Shaping an antibody interface against a DUF3592 protein

The target is a DUF3592 domain-containing protein from Gammaproteobacteria. Its site consists mostly of loops, with a small contribution from strands.

Target sequence: MLAIIFSSDAFAGYNANFDGKVKRVITYTYSTQILIEVENQPTSHPECTVFGLMVIDPDTPDNIRQLVLTRLMTAYATGEVVTIGYDNKGSCVNGRMKVFRVG

Starting antibody Fv: VH: QVQLVQSGAEVKKPGASVKVSCRASGYSFFKYFISWVRQAPGQGLEWMGWIDPPTGETDYSQKLQGRVTMTTDTSTNTVYMELRTLQSDDTAVYYCARLVVEDPKSSGGLSMDVWGQGTTVTVSS VL: DVVMTQSPLSLPVTLGQPASISCRSSQSLVNRNGHNHLNWFQQGPGQSPRRLIYKGSNRDSGVPDRFSGSGSGTDFTLKISRVEAEDVGVYYCMQHRVRYATFGGGTKVEIK

Co-folded model of the target and the binder:
């Protein structure tokens, strides 16, 4: 089995993954946050307290948030199983777990 | 001024359901969750769950999972809590409270900064 | 579930004297930033609860400075430097540091 070595330094930002279909993608006209619901998302976390929707950090640069949104919308529309990367030790926004990777 | 105003007292028989309303005013209804807490006569406070008004997202205490449903009507800035299959030990004062995230960049540790006046629900046979 | 244990259950106090209420949690309430997510509420007779303290030591708006919160980790204290007649009621600690919120059993403060 060939091991895929992730760069665990500051560039990656995440240390855990799960796979699931995207169930909801939510955007707002008055906020830059993007909220998602994904099958098999974690229901416990050592730091985060709100478990229902995960968040793409509203402080993510606009061009990057748009790339992530496009990836999510395609996955939602096709019913594709995607890998979601997150930080299983921290990285919460408004109590929700942050999404670092889609795909 | 931030206010949460609840519906009036209810008397129910065992096995019935009750639906309590909580109308929010004086703040942006979409920016805060609403939590529900109950207090049986002479007893302490018991957390029931919360709802996020814009998304309808909810989380319920394990004890009440399956018996409680929370909903919203965003046209009236109102949250509803429905408790089904009532028993005598559901007799309590039911409070809604505005749920705030006190550390948004870390854990999102939650608190209840504004409370409704309470709604007495009596379940008697 | 995180168990919150308050003591004493009943606290008769002479007007003008200090009062001290203890709250202990079954697990640490500190987050990665070092903030202690412990809350204190006051409930006067026949009234709704009112928040006094959040994040262990922060007084809520309009709370008199005779109320102070302290402690860290699992052990927390609410102090009233000089009890006034309006302070009678039941005091609750509460955590919502984890998914499910839990309250302490309450401490009834009375004037003797």
């Amino acid at each position: 089995m060939l091991a895929i070595i992730f760069s665990s330094d500051a560039f990656a930002g995440y240390n855990a993954n799960f796979d699931g279909k995207v169930k909801r993608v939510i955007t707002y006209t008055y906020s830059t946050q993007i909220l998602i619901e994904v099958e098999n998302q974690p229901t416990s976390h050592p730091e985060c307290t709100v478990f229902g929707l995960m968040v793409i950090d509203p402080d993510t640069p606009d061009n990057i948030r748009q790339l992530v949104l496009t990836r999510l919308m395609t996955a939602y529309a096709t019913g594709e199983v995607v890998t979601i990367g997150y930080d299983n030790k921290g990285s919460c926004v408004n109590g929700r777990m942050k999404v670092f990777r889609v795909g | 001024q931030v206010q949460l105003v609840q519906s009036g007292a209810e008397v129910k028989k065992p096995g019935a359901s009750v639906k309590v309303s909580c109308r929010a005013s004086g703040y942006s209804f979409f920016k805060y969750f609403i939590s529900w807490v109950r207090q049986a006569p002479g007893q302490g406070l018991e957390w029931m769950g919360w709802i996020d008004p814009p998304t309808g997202e909810t989380d319920y205490s394990q004890k009440l999972q399956g018996r409680v449903t929370m909903t919203t009507d965003t046209s009236t800035n109102t949250v509803y809590m429905e408790l089904r299959t009532l028993q005598s030990d559901d007799t309590a004062v039911y409070y809604c409270a505005r749920l705030v995230v006190e550390d948004p960049k870390s854990s999102g540790g939650l608190s209840m900064d504004v409370w409704g006046q309470g709604t007495t629900v009596t379940v008697s046979s | 579930d995180v168990v919150m244990t308050q003591s004493p259950l009943s606290l008769p106090v002479t007007l003008g004297q200090p009062a001290s209420i203890s709250c202990r949690s079954s697990q640490s309430l500190v987050n990665r930033n070092g903030h202690n997510h412990l809350n204190w509420f006051q409930q006067g007779p026949g009234q709704s609860p009112r928040r006094l303290i959040y994040k262990g030591s922060n007084r809520d708006s309009g709370v008199p400075d005779r109320f102070s919160g302290s402690g860290s980790g699992t052990d927390f204290t609410l102090k009233i430097s000089r009890v006034e007649a309006e302070d009678v009621g039941v005091y609750y600690c509460m955590q919502h540091r984890v998914r499910y919120a839990t309250f302490g059993g309450g401490t009834k403060v009375e004037i003797k």

Residues are numbered sequentially along each chain. Every structure and outcome here reflects how a prediction model sees the interface, and none was measured in a laboratory. Each candidate is built on the running best and compared with it.

The first candidate has lysine in place of heavy-chain Val101, which packs against target Asn94, and tyrosine in place of light-chain Asn31, which grazes target Glu47. It ranks far lower. No reliable pose emerges, so crowding by either larger side chain is only a possible cause.

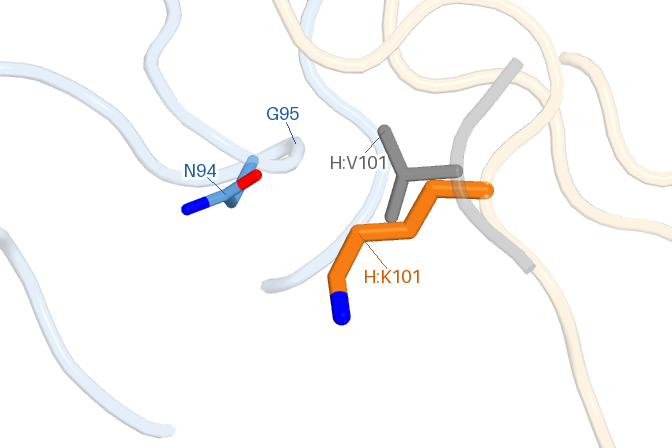
Lysine in place of heavy-chain Val101 near target Asn94 and Gly95, with the old side chain gray, the new one orange and the target blue. Only one of the repeated predictions is pictured each time, with dashes for its possible hydrogen bonds; the discussion ignores those that don't recur across predictions.

The second candidate has alanine in place of heavy-chain Val101, and lysine, threonine and lysine in place of light-chain Asn33, Val98 and Arg99. Asn33 has no steady contact, Val98 brushes target Thr49, and Arg99 hydrogen-bonds to the target's Thr43 backbone and packs against its Phe51. The ranking is about level, and the running best stays. Alanine still meets target Asn94, while Lys99 keeps the packing without the hydrogen bond, suggesting that this bond is dispensable here.

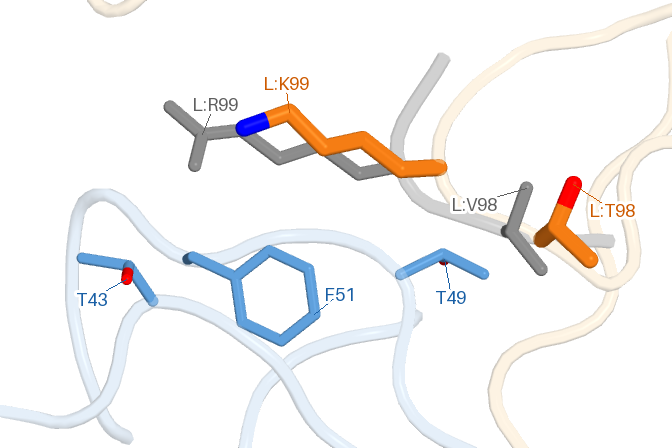
Lysine and threonine in place of light-chain Arg99 and Val98, with target Thr43, Thr49 and Phe51.

Next come leucine in place of heavy-chain Phe30, which grazes target Tyr30, and glutamine in place of the noncontacting light-chain Asn33. Predicted affinity is higher, and this becomes the running best. Neither residue gains a contact, so the interface does not explain the improvement.

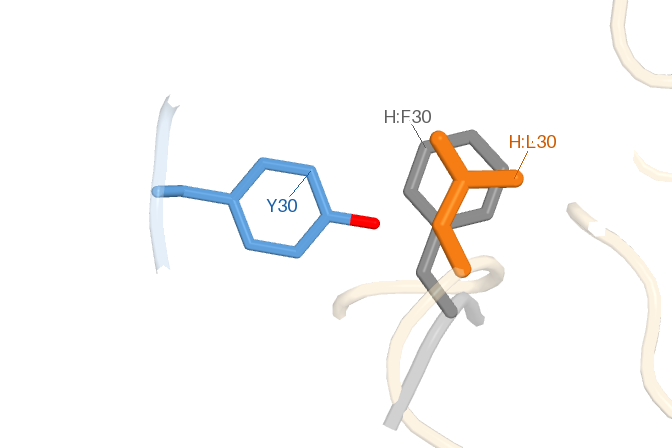
Leucine in place of heavy-chain Phe30, with target Tyr30.

The fourth candidate has glycine in place of heavy-chain Ser106, whose backbone bonds to that of target Gly95, and lysine in place of light-chain Arg97, which bonds to the backbone of target Pro46 and Glu47 and forms a salt bridge with the latter. It ranks lower. The Gly95 bond disappears, and lysine keeps only the Pro46 bond. Either a looser loop or the lost charge pair could be responsible.

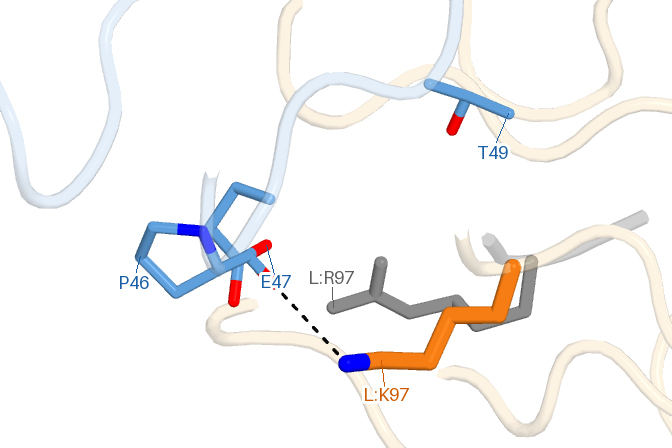
Lysine in place of light-chain Arg97, with target Pro46, Glu47 and Thr49.

The fifth puts methionine, lysine and serine in place of heavy-chain Leu99, Pro104 and Lys105, and lysine in place of light-chain Gln33. Pro104 shares a backbone hydrogen bond with target Asn94, Lys105 brushes target Cys92, and the others lack steady contacts. The set is predicted to diminish binding. The Asn94 bond is lost, perhaps because proline's ring helped position the loop.

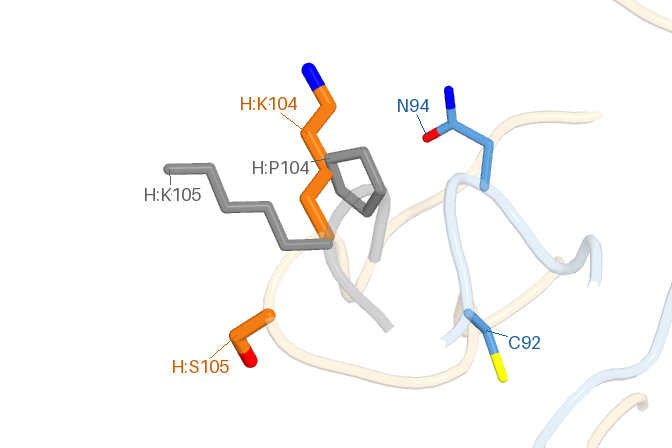
Lysine and serine in place of heavy-chain Pro104 and Lys105, with target Cys92 and Asn94.

The sixth has glutamine in place of both light-chain Asn31 and His96, which lightly touch target Glu47 and Thr49, respectively. It comes out behind in the prediction. Both light touches persist, while heavy-chain contacts shift, with some gained and Thr55 losing target Arg24 and Ile26. The cost may therefore be indirect.

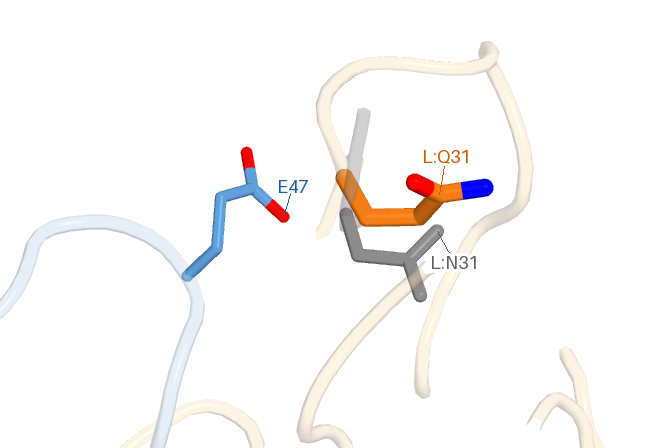
Glutamine in place of light-chain Asn31, with target Glu47.

In the seventh, histidine stands in place of light-chain Arg32, which packs against and bonds to target Glu47 and Lys89, and serine in place of light-chain Arg99, the partner of target Thr43 and Phe51. Predicted affinity is lower. Contacts with Glu47 and Phe51 survive, but those with Lys89 and Thr43 vanish, plausibly because the replacements lack arginine's reach.

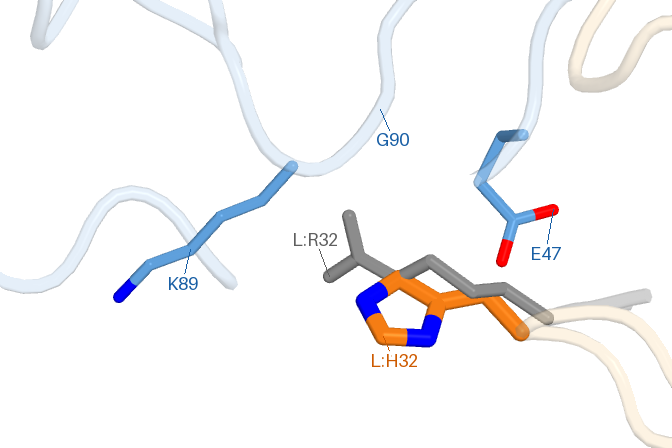
Histidine in place of light-chain Arg32, with target Glu47, Lys89 and Gly90.

The eighth has isoleucine in place of heavy-chain Ser106 and Leu110, which contact target Gly95 and Val50. It also has phenylalanine and lysine in place of light-chain Arg97 and Arg99, whose partners include target Glu47 and Thr43. These mutations are predicted to destabilize the complex greatly. The antibody cannot be placed with confidence. Phenylalanine cannot form arginine's salt bridge, but its share of the loss is unknown.

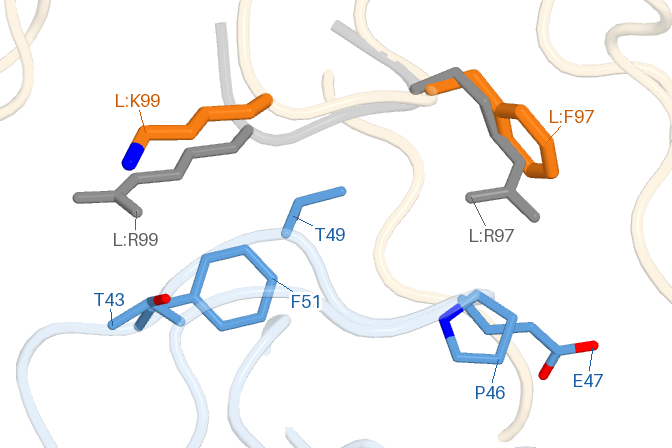
Phenylalanine and lysine in place of light-chain Arg97 and Arg99, with target Thr43, Pro46, Glu47 and Phe51.

The ninth has methionine in place of heavy-chain Thr55, which packs against target Ile26 and Leu53 and bonds through its backbone to target Arg24. It adds arginine in place of heavy-chain Ser107, whose backbone bonds to target Thr49. It ranks much lower. There is no dependable structure to inspect, though the longer side chains may not fit where the backbone approaches so closely.

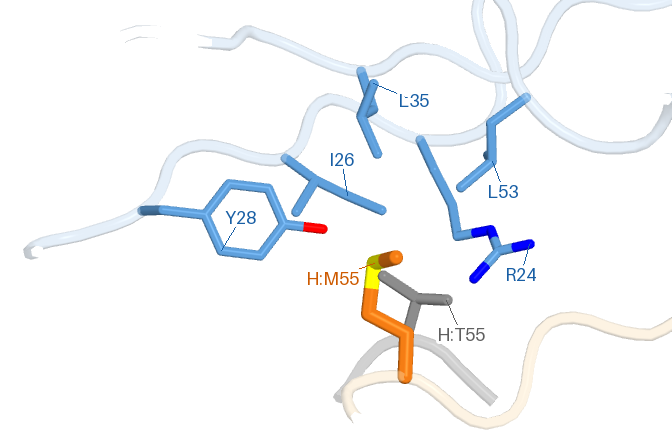
Methionine in place of heavy-chain Thr55, with target Arg24, Ile26 and Leu53.

The tenth puts arginine in place of both heavy-chain Glu57 and Pro104. The glutamate lies against target Gly52 and Leu53 and forms a salt bridge with target Arg96, while the proline bonds to target Asn94. Predicted affinity is far lower, and the pose is unresolved. Repulsion between the new Arg57 and target Arg96 is a likely contributor.

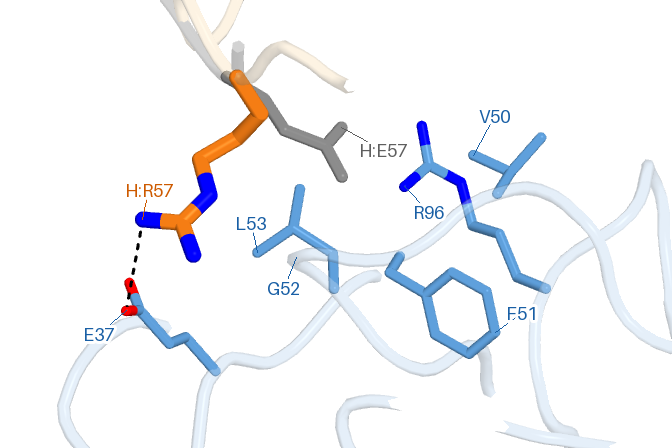
Arginine in place of heavy-chain Glu57, with target Gly52, Leu53 and Arg96.

The eleventh has glutamate, serine and leucine in place of heavy-chain Pro54, Thr55 and Glu102, and aspartate in place of light-chain Asn31. Pro54 grazes target Tyr28 and Tyr30, Thr55 meets target Arg24, Ile26 and Leu53, Glu102 has no steady partner, and Asn31 brushes target Glu47. The set is predicted to boost binding, and all four mutations carry forward. Glu54 packs against both tyrosines and hydrogen-bonds to target Tyr30 and Gln33, while Ser55 keeps only the Arg24 bond. Glutamate plausibly suits this patch because its methylene groups can lie against rings while its carboxylate accepts hydrogen bonds, although its effect is not isolated.

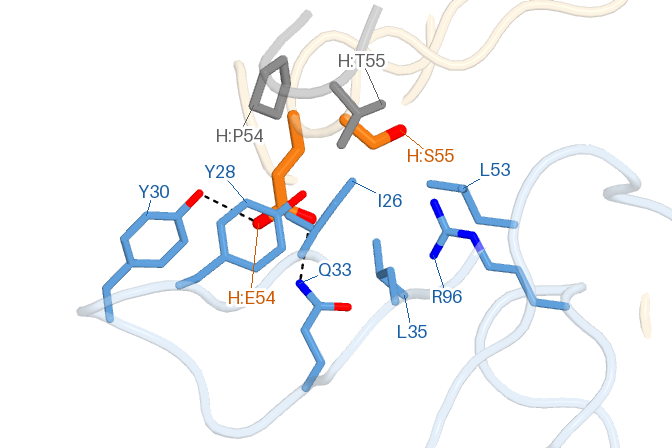
Serine and glutamate in place of heavy-chain Thr55 and Pro54, with target Ile26, Tyr28, Tyr30 and Gln33.

The twelfth has proline, tyrosine and glutamine in place of heavy-chain Asp52, Glu57 and Gly108, and glutamate in place of light-chain Asp31. Both heavy-chain acids pair with target Arg96, the Gly108 backbone bonds to target Glu47 and Thr49, and Asp31 grazes that same glutamate. It comes out far behind in the prediction, without a trustworthy pose. Removing both acidic partners of Arg96 may account for much of this.

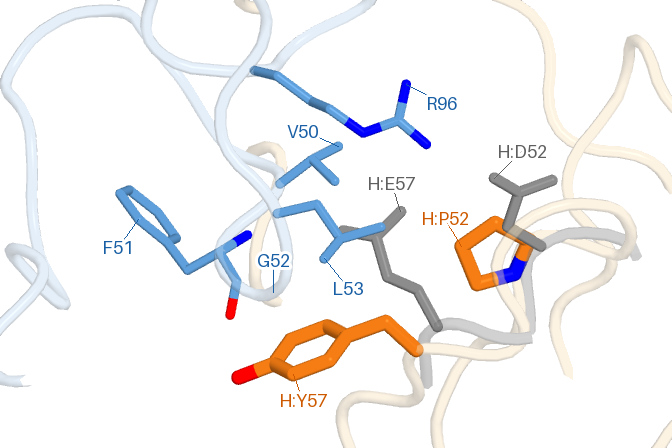
Tyrosine and proline in place of heavy-chain Glu57 and Asp52, laid onto the earlier design's pose, with target Val50, Leu53 and Arg96.

The thirteenth puts phenylalanine in place of heavy-chain Leu30, beside target Tyr30, and serine in place of heavy-chain Gly108, bonded to target Glu47 and Thr49. Predicted affinity is essentially unchanged, and neither mutation is kept. Phenylalanine still only grazes the tyrosine. Serine trades the backbone bonds for packing against Glu47, so a small side chain seems tolerable.

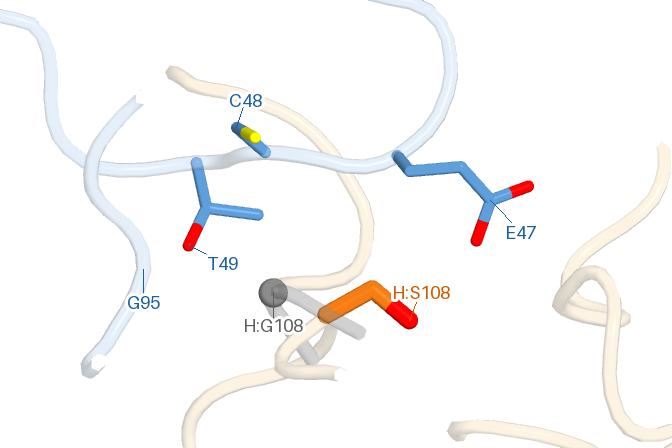
Serine in place of heavy-chain Gly108, with target Glu47, Cys48 and Thr49.

The fourteenth has glutamine in place of heavy-chain Glu57, the partner of target Arg96, and threonine and leucine in place of heavy-chain Val101 and Pro104, both touching target Asn94. It ranks far lower. The Asn94 contacts persist, but a hydrogen bond replaces the salt bridge, and heavy-chain Glu54 loses some contacts. Glutamine resembles glutamate in shape but is neutral, which suggests that charge matters here, though the other mutations may contribute.

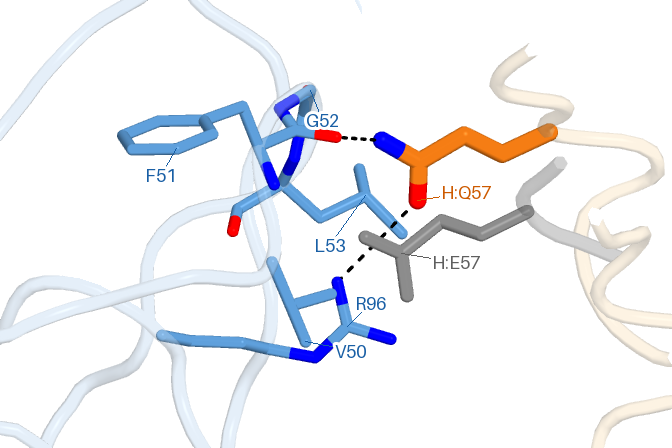
Glutamine in place of heavy-chain Glu57, with target Phe51, Gly52, Leu53 and Arg96.

The fifteenth has histidine in place of heavy-chain Tyr32, and valine and lysine in place of light-chain Leu38 and Arg97. Only the arginine steadily touches the target, at Pro46 and Glu47. The combination is predicted to stabilize the complex and becomes the running best. Lysine keeps the Pro46 bond and, unlike in the fourth candidate, the Glu47 salt bridge, so its value appears to depend on context. No new contact explains the gain.

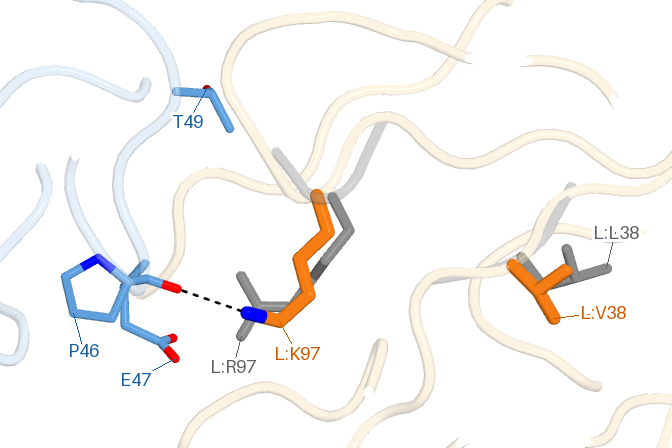
Lysine and valine in place of light-chain Arg97 and Leu38, with target Pro46, Glu47 and Thr49.

The sixteenth has leucine in place of heavy-chain Gly108, bonded to target Glu47 and Thr49, and lysine in place of light-chain Arg32, which lies against target Glu47, Lys89 and Gly90. It is predicted to diminish binding sharply, and no convincing pose results. Leucine may crowd the target loop, or lysine may substitute poorly for arginine's broad, flat tip.

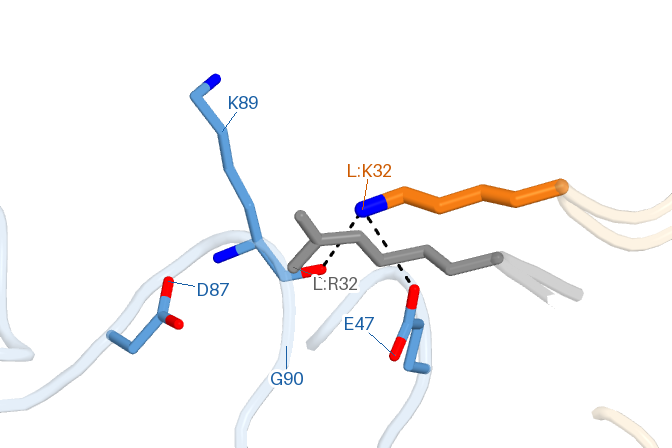
Lysine in place of light-chain Arg32, with target Glu47, Asp87, Lys89 and Gly90.

The overall best is the fifteenth candidate, which ranks far higher than the start. It carries heavy-chain Leu30, His32, Glu54, Ser55 and Leu102, and light-chain Asp31, Gln33, Val38 and Lys97.

Final sequence: VH: QVQLVQSGAEVKKPGASVKVSCRASGYSFLKHFISWVRQAPGQGLEWMGWIDPESGETDYSQKLQGRVTMTTDTSTNTVYMELRTLQSDDTAVYYCARLVVLDPKSSGGLSMDVWGQGTTVTVSS VL: DVVMTQSPLSLPVTLGQPASISCRSSQSLVDRQGHNHVNWFQQGPGQSPRRLIYKGSNRDSGVPDRFSGSGSGTDFTLKISRVEAEDVGVYYCMQHKVRYATFGGGTKVEIK

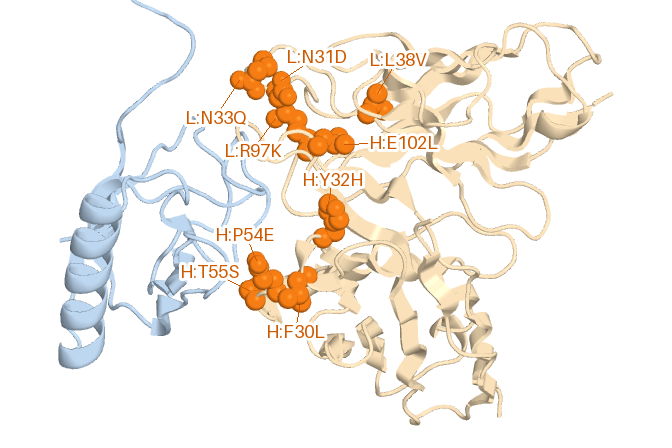
The whole final complex, with the target pale blue, the binder pale orange and side chains that differ from the start as orange spheres.

Against this target, the predictions favor an acidic second heavy-chain binding loop, with Asp52 and Glu57 facing target Arg96, and Glu54 reaching target Tyr28, Tyr30 and Gln33. The aromatic heavy-chain Phe33 and Trp50, never varied, cover target Val50. In the third heavy-chain loop, Val101 and Pro104 meet target Asn94, Lys105 pairs with target Asp59, Leu110 rests on target Thr49, and a small residue suits position 108. The light chain supplies long, positive side chains: Arg32 and Lys97 around target Glu47, and Arg99 beside target Thr43 and Phe51.

Because the mutations come in groups, the cautions are inferences. The predictions disfavor removing the negative charge at heavy-chain position 57, replacing heavy-chain Pro104, adding bulk at heavy-chain positions 106 to 108, and stripping the light chain of its positive contact residues.